Nanobody mutations against a Bacteroidota PIN domain-containing protein

The surface this nanobody covers on its target, a PIN domain-containing protein from Bacteroidota, is mostly helical, with hydrophobic side chains lying among several acidic ones. All structures and binding outcomes here come from computed models of the complex, not from measurements.

Target sequence: MGFKNIFLDTNILVDIVANRLPFSKNVILIFDYCERHKIKMYSSSHSIATMHYIAKRVVDEKELRSIIEDLLDTISIIAVTESILKKSLKSSHKDFEDAIQIITAQSINTMDCIITRDLKDFKFSEISVFTPDEFLNIITK

Starting nanobody: QLQLVESGGGLVQAGGSMRLSCAASRNVDIFMMGWHRQAPGKQRELVAKILLDRIKYADSVKGRFTISRDNTKNTVYLQMNSLKVEDTAVYYCAARVFDTMKLYWGQGTQVTVSS

Here is the predicted structure of the unmutated complex.
Amino acid sequence: MGFKNIFLDTNILVDIVANRLPFSKNVILIFDYCERHKIKMYSSSHSIATMHYIAKRVVDEKELRSIIEDLLDTISIIAVTESILKKSLKSSHKDFEDAIQIITAQSINTMDCIITRDLKDFKFSEISVFTPDEFLNIITK
Amino acid sequence: QLQLVESGGGLVQAGGSMRLSCAASRNVDIFMMGWHRQAPGKQRELVAKILLDRIKYADSVKGRFTISRDNTKNTVYLQMNSLKVEDTAVYYCAARVFDTMKLYWGQGTQVTVSS
């Protein structure tokens, strides 16, 4: 069983950028595992913008943009298109932001899973959804 | 608190080669390690960086410079070939560590390319 492509939800990006303990430690372990096993990490253009909005409360703007520059060179970003937004509006997902994330992740046919700390809003996802802890337990057994 | 120690700079003739190295003072989880440079009167610019398993080069050095790192991932190298006078600059090592996401800088090493 091998993961090749994973999608990181917004809260995962905020955890590592804002050093939100204890959650940031699990994200660091995921990044390390993905490097060692050549797993491609994705997120959305929406996640980057939202993460900046959240993290600017505790991270200096110059440093935050420097961090984002390095993240953009590490994580593959899927653009949230008009088509994705229209599909999200028509979906059965309760939360519109989560619908956007799920539909964005599904736009890559080979996407193996979504990583998020908020499982309950992802219950209609056809792609597997894991918390960081669940993902780490699967890959380190 | 993290220190980056550069070595390998100096004087070289145009067309020549030079290898820079940079070592982190302690074994930490490094997200990004790389090289920037600053020519007299100019702003500091990216030369090359390694981010986990990805490498990025500035357009001006592609095909001439190669960045690499050792197995411990705490030492980064810059092999500079086909050097040009415009490559003359102070070269700075940079590293971003996971536990803070802060960017650390070395003190710099002078590279001078003479015609």
């Amino acid at each position: 069983m091998g993961f090749k492509n994973i999608f990181l939800d917004t809260n995962i990006l905020v955890d590592i950028v804002a050093n939100r303990l204890p959650f940031s430690k699990n994200v660091i372990l995921i990044f390390d595992y993905c490097e060692r096993h050549k797993i491609k990490m994705y997120s959305s253009s929406h996640s980057i913008a939202t993460m900046h909005y959240i993290a600017k409360r505790v991270v200096d703007e110059k440093e935050l943009r420097s961090i984002i520059e390095d993240l953009l060179d590490t994580i593959s970003i899927i653009a949230v298109t008009e088509s994705i937004l229209k599909k999200s509006l028509k979906s059965s997902h309760k939360d519109f932001e989560d619908a956007i994330q799920i539909i964005t992740a599904q736009s890559i046919n080979t996407m193996d899973c979504i990583i998020t700390r908020d499982l309950k809003d992802f219950k209609f996802s056809e792609i597997s959804v894991f918390t960081p802890d669940e993902f780490l337990n699967i890959i380190t057994k | 608190q993290l220190q980056l120690v550069e070595s390998g700079g100096g004087l070289v003739q145009a067309g020549g080669s030079m290898r820079l190295s940079c070592a982190a003072s302690r074994n930490v989880d490094i997200f990004m390690m790389g090289w920037h440079r600053q020519a007299p009167g100019k702003q500091r610019e990216l030369v090359a960086k390694i981010l986990l398993d990805r490498i990025k080069y500035a357009d001006s050095v592609k095909g001439r410079f190669t960045i690499s790192r050792d197995n411990t991932k705490n030492t980064v190298y810059l092999q500079m070939n086909s050097l040009k006078v415009e490559d003359t600059a102070v070269y700075y090592c940079a590293a971003r560590v996971f536990d803070t996401m802060k960017l650390y800088w070395g003190q710099g090493t002078q590279v001078t390319v003479s015609s």

Residues are numbered sequentially along each chain, without an antibody numbering scheme. Each variant is made from and compared with the working design, meaning the best one so far.

1. The predicted effect of R54Y on binding is a large reduction. In CDR2, Arg54 rests against target Thr74 and hydrogen bonds to its backbone and to target Ser76. Tyrosine probably cannot reproduce those bonds, though the variant has no reliable placement to inspect.

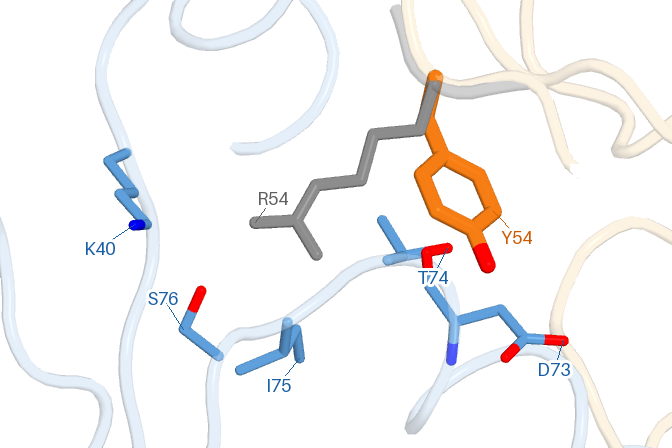
R54Y is overlaid on the earlier pose near target Asp73, Thr74 and Ser76, with the old side chain gray, the new one orange and target residues blue. Dashes in these pictures mark polar contacts in a single prediction; the text counts only contacts that most of the models share.

2. With M101G, the binder is predicted to hold the target much less firmly. Met101 in CDR3 lies against target Ile16 and Ile67, whereas glycine only grazes Glu63 and Ile67. Binder Arg96 also loses a hydrogen bond to the target backbone. Lost hydrophobic packing and a looser loop are plausible causes.

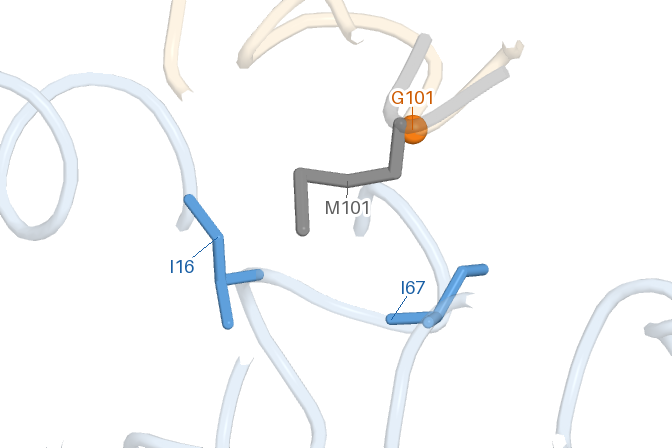
M101G is shown with target Ile16 and Ile67.

3. Should the binder carry R96W, its affinity is expected to fall sharply. Arg96 in CDR3 forms salt bridges with target Glu63 and Asp70, hydrogen bonds to Ser66, and packs against Ser66 and Ile67. Bulky, uncharged tryptophan cannot make those salt bridges, and no dependable binding arrangement emerges.

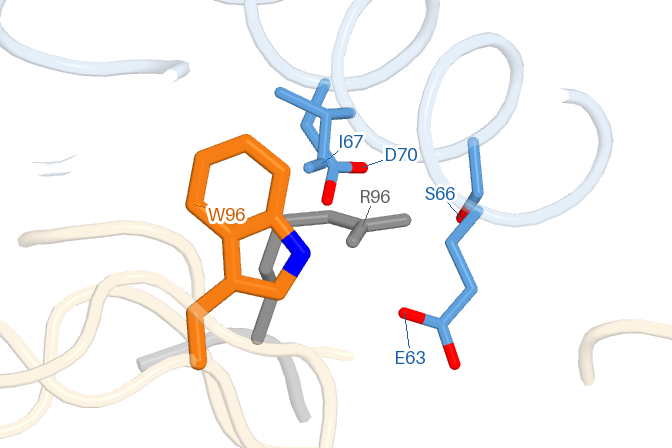
R96W is shown with target Glu63, Ser66, Ile67 and Asp70.

4. In models of the complex, the L52P variant binds less favorably than the working design. Leu52 in CDR2 touches target Phe31, Glu35 and Thr74, and proline keeps only the last two. Binder Arg54 shifts its packing from target Thr74 to Asp73, and binder Arg96 loses its bridge to Glu63, so the disturbance may spread beyond one side chain.

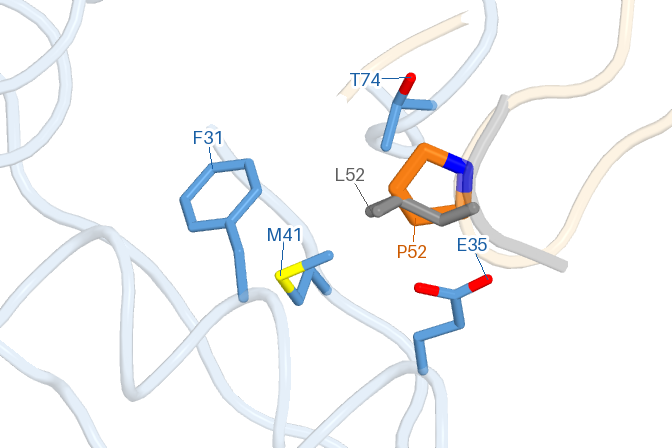
L52P appears beside target Phe31, Glu35, Met41 and Thr74.

5. The R96L variant is predicted to be a far weaker binder than the working design. Leucine offers hydrocarbon where arginine pairs with two target carboxylates and bonds to Ser66. The binder's position becomes uncertain, suggesting that tryptophan's bulk is not the whole problem.

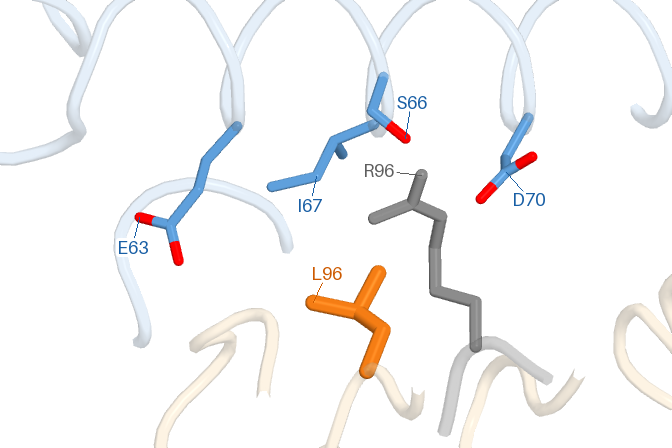
R96L appears beside target Glu63, Ser66, Ile67 and Asp70.

6. The computed effect of R96F is a large loss of binding. Phenylalanine has neither arginine's charge nor its hydrogen bond donors, and again no convincing complex forms. Packing alone seems insufficient between target Glu63 and Asp70.

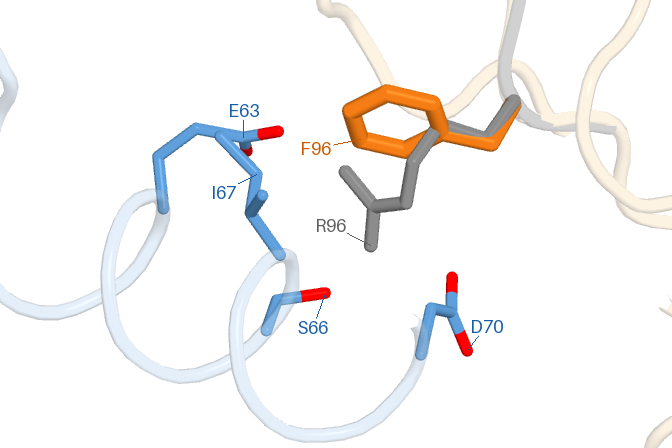
R96F is overlaid on the earlier pose near target Glu63, Ser66, Ile67 and Asp70.

7. With F98V, the modelled binder holds the target about as firmly, and the working design stays unchanged. Phe98 in CDR3 contacts target Ile16, Ile28 and Phe31, while valine reaches only Ile28. Target Glu35 meanwhile trades salt bridges with framework Arg69 and Lys73 for one with binder Arg54. The aromatic ring appears dispensable.

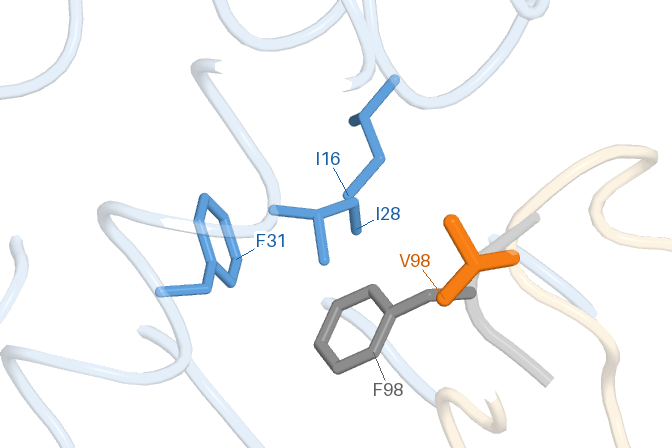
F98V is drawn with target Ile16, Ile28 and Phe31.

8. Should the binder carry F98L, its predicted affinity rises, and this becomes the working design. Leucine keeps target Ile28 and Phe31 but gives up Ile16. It may fit the patch more comfortably, yet the contacts do not explain the gain: binder Asp99 loses a backbone hydrogen bond to target Asn19, and binder Asp29 now approaches the like-charged target Asp32.

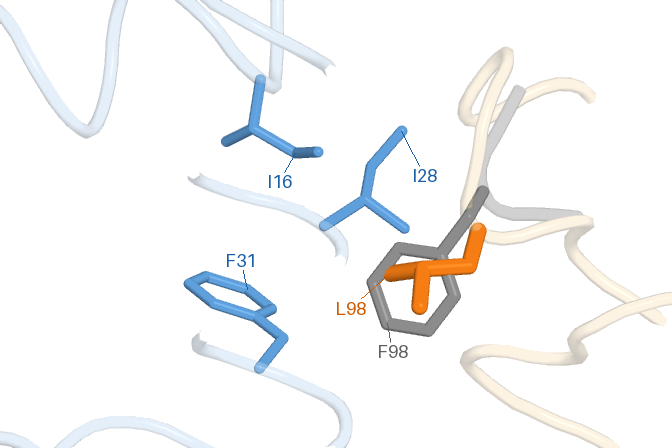
F98L is drawn with target Ile16, Ile28 and Phe31.

9. In the computed complex, the R96G variant binds far less favorably than the working design. Glycine removes the side chain that engages target Ser66, Ile67 and Asp70, leaving no trustworthy pose. Simply making room here is apparently no substitute for those interactions.

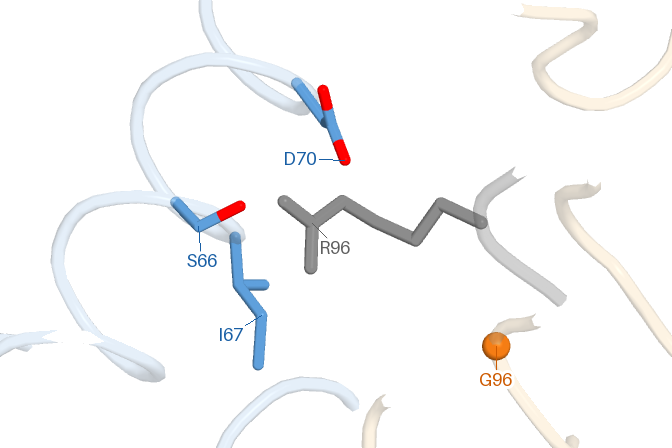
R96G is shown with target Ser66, Ile67 and Asp70.

10. The L51V variant is a stronger predicted binder, and the mutation is carried forward with F98L. In CDR2, Leu51 leans on target Asp70 and Asp73. Valine contacts Asp70 and Thr74 and adds a backbone hydrogen bond to Thr74. The shorter side chain may let the loop settle better, although binder Arg54 loses both hydrogen bonds and binder Leu52 leaves Thr74.

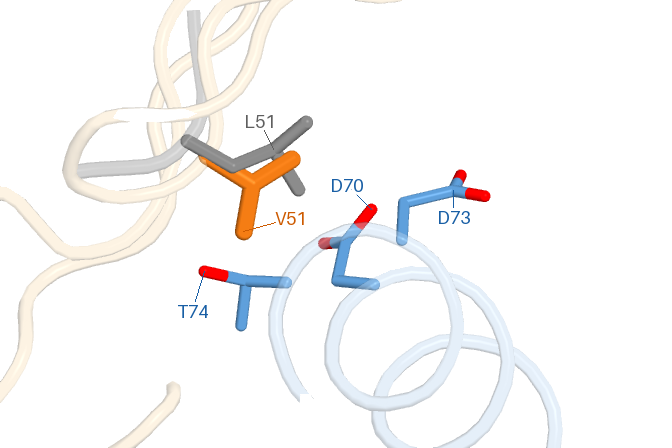
L51V is shown with target Asp70, Asp73 and Thr74.

11. The predicted effect of D29R is an improvement, so it joins the working design. Asp29 in CDR1 puts a negative charge near target Asp32, whereas arginine packs against that residue. Relief of repulsion is the likely benefit, since no salt bridge appears. Binder Asp99 also gains contact with target Ile28, while binder Arg96 loses its bond to the Ser66 backbone.

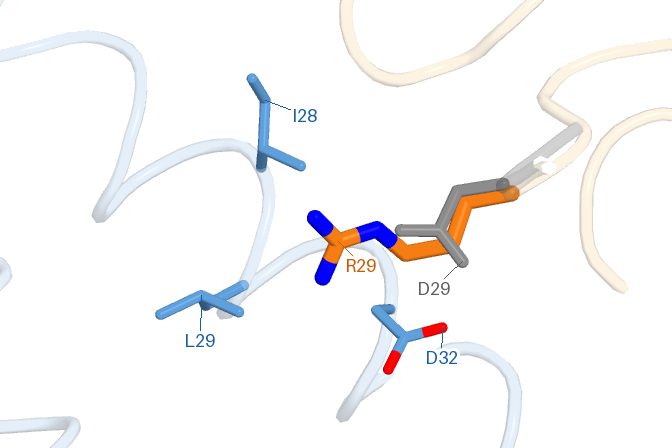
D29R appears beside target Ile28, Leu29 and Asp32.

12. With R96K, the binder is expected to hold the target less firmly. Lysine still hydrogen bonds to target Ser66 and pairs with Asp70, but loses Glu63 and Ile67, and the binder's Phe31 sheds some packing. The penalty is milder than for the uncharged replacements, suggesting that charge helps and that arginine's longer, forked side chain adds something more.

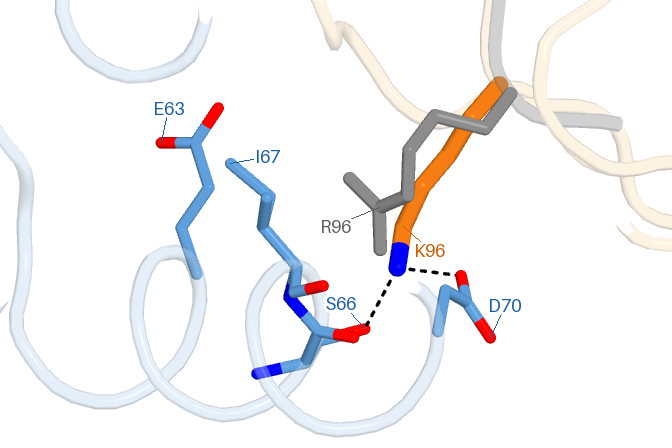
R96K appears beside target Glu63, Ser66, Ile67 and Asp70.

13. Should the binder carry F31Q, its computed affinity drops steeply. The binder's Phe31, in CDR1, nestles against target Phe31, Asp70, Leu71 and Thr74. Glutamine offers only a hydrogen bond to Thr74, and the CDR2 contacts rearrange. That polar bond seems a poor exchange for the ring's packing.

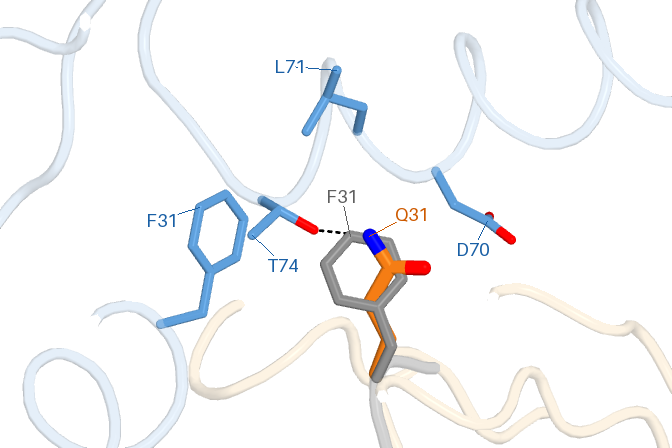
Binder F31Q is drawn with target Phe31, Asp70, Leu71 and Thr74.

14. As modelled, the K49F variant binds much less favorably than the working design. Lys49 in CDR2 forms salt bridges with target Asp70 and Asp73. Phenylalanine presumably deprives this acidic pair of a partner, but the variant's placement is too uncertain to assign new contacts.

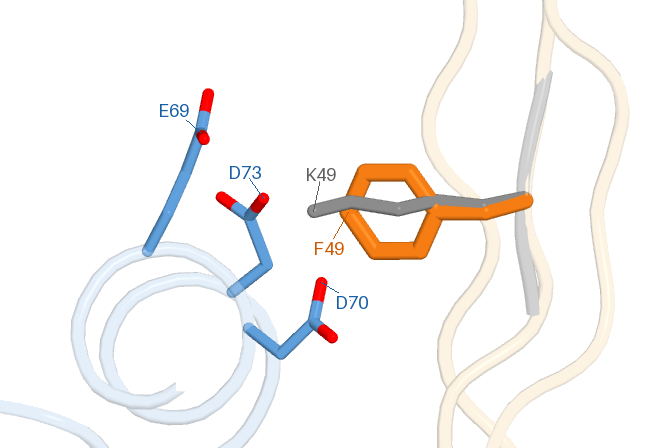
K49F is overlaid on the earlier pose near target Glu69, Asp70 and Asp73.

15. The F31V variant is predicted to be a much weaker binder. Valine merely brushes target Thr74 and loses the ring's contacts with target Phe31, Asp70 and Leu71. A new salt bridge from binder Arg29 to target Asp32 does not compensate. Together with glutamine, this suggests that the site needs both size and hydrophobicity.

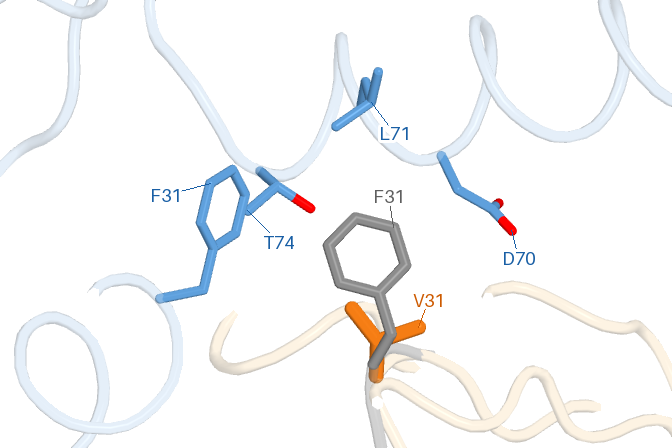
Binder F31V is drawn with target Phe31, Asp70, Leu71 and Thr74.

16. The predicted effect of L98M is about neutral, so leucine stays. Methionine preserves the packing against target Ile28 and Phe31 but not Asp32. Binder Arg29 and Asp99 lose their packing, while binder Arg96 regains its bond to the target Ser66 backbone. These changes may roughly cancel.

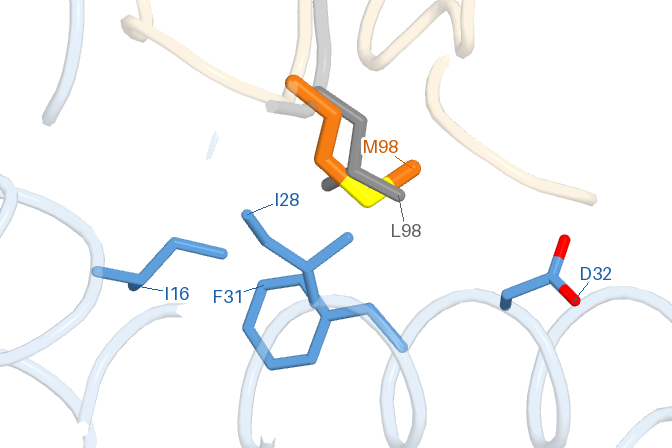
L98M is shown with target Ile16, Ile28, Phe31 and Asp32.

The best design combines D29R, L51V and F98L. It is predicted to bind far better than the start, with a confidently modelled interface.

Final nanobody: QLQLVESGGGLVQAGGSMRLSCAASRNVRIFMMGWHRQAPGKQRELVAKIVLDRIKYADSVKGRFTISRDNTKNTVYLQMNSLKVEDTAVYYCAARVLDTMKLYWGQGTQVTVSS

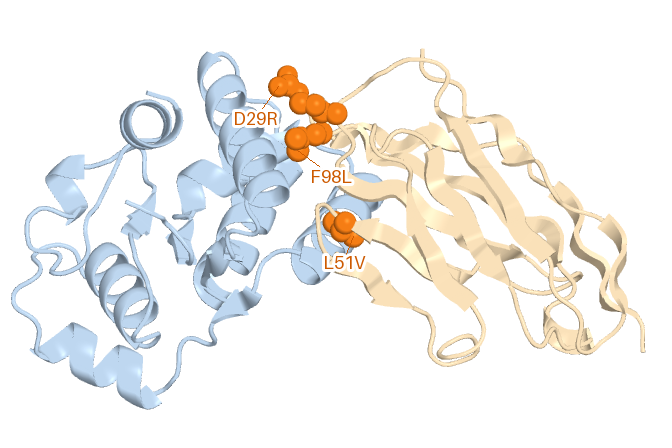
The final complex has the target in pale blue and the binder in pale orange, with the D29R, L51V and F98L side chains as orange spheres.

The predictions favor a binder that meets this target's acidic residues with positive charge: arginine at 96 for target Glu63 and Asp70, lysine at 49 for Asp70 and Asp73, and arginine over aspartate at 29, beside Asp32. For packing, they favor binder Phe31 against target Phe31 and Leu71, Leu52 alongside it, and Met101 over target Ile16 and Ile67. Valine is preferred to leucine at binder position 51, while 98 tolerates several hydrophobic side chains, with leucine and methionine doing best. The models argue against replacing Arg96, even with lysine, putting an aromatic ring at 49 or 54, shrinking the side chains at 31 or 101, or placing proline at 52.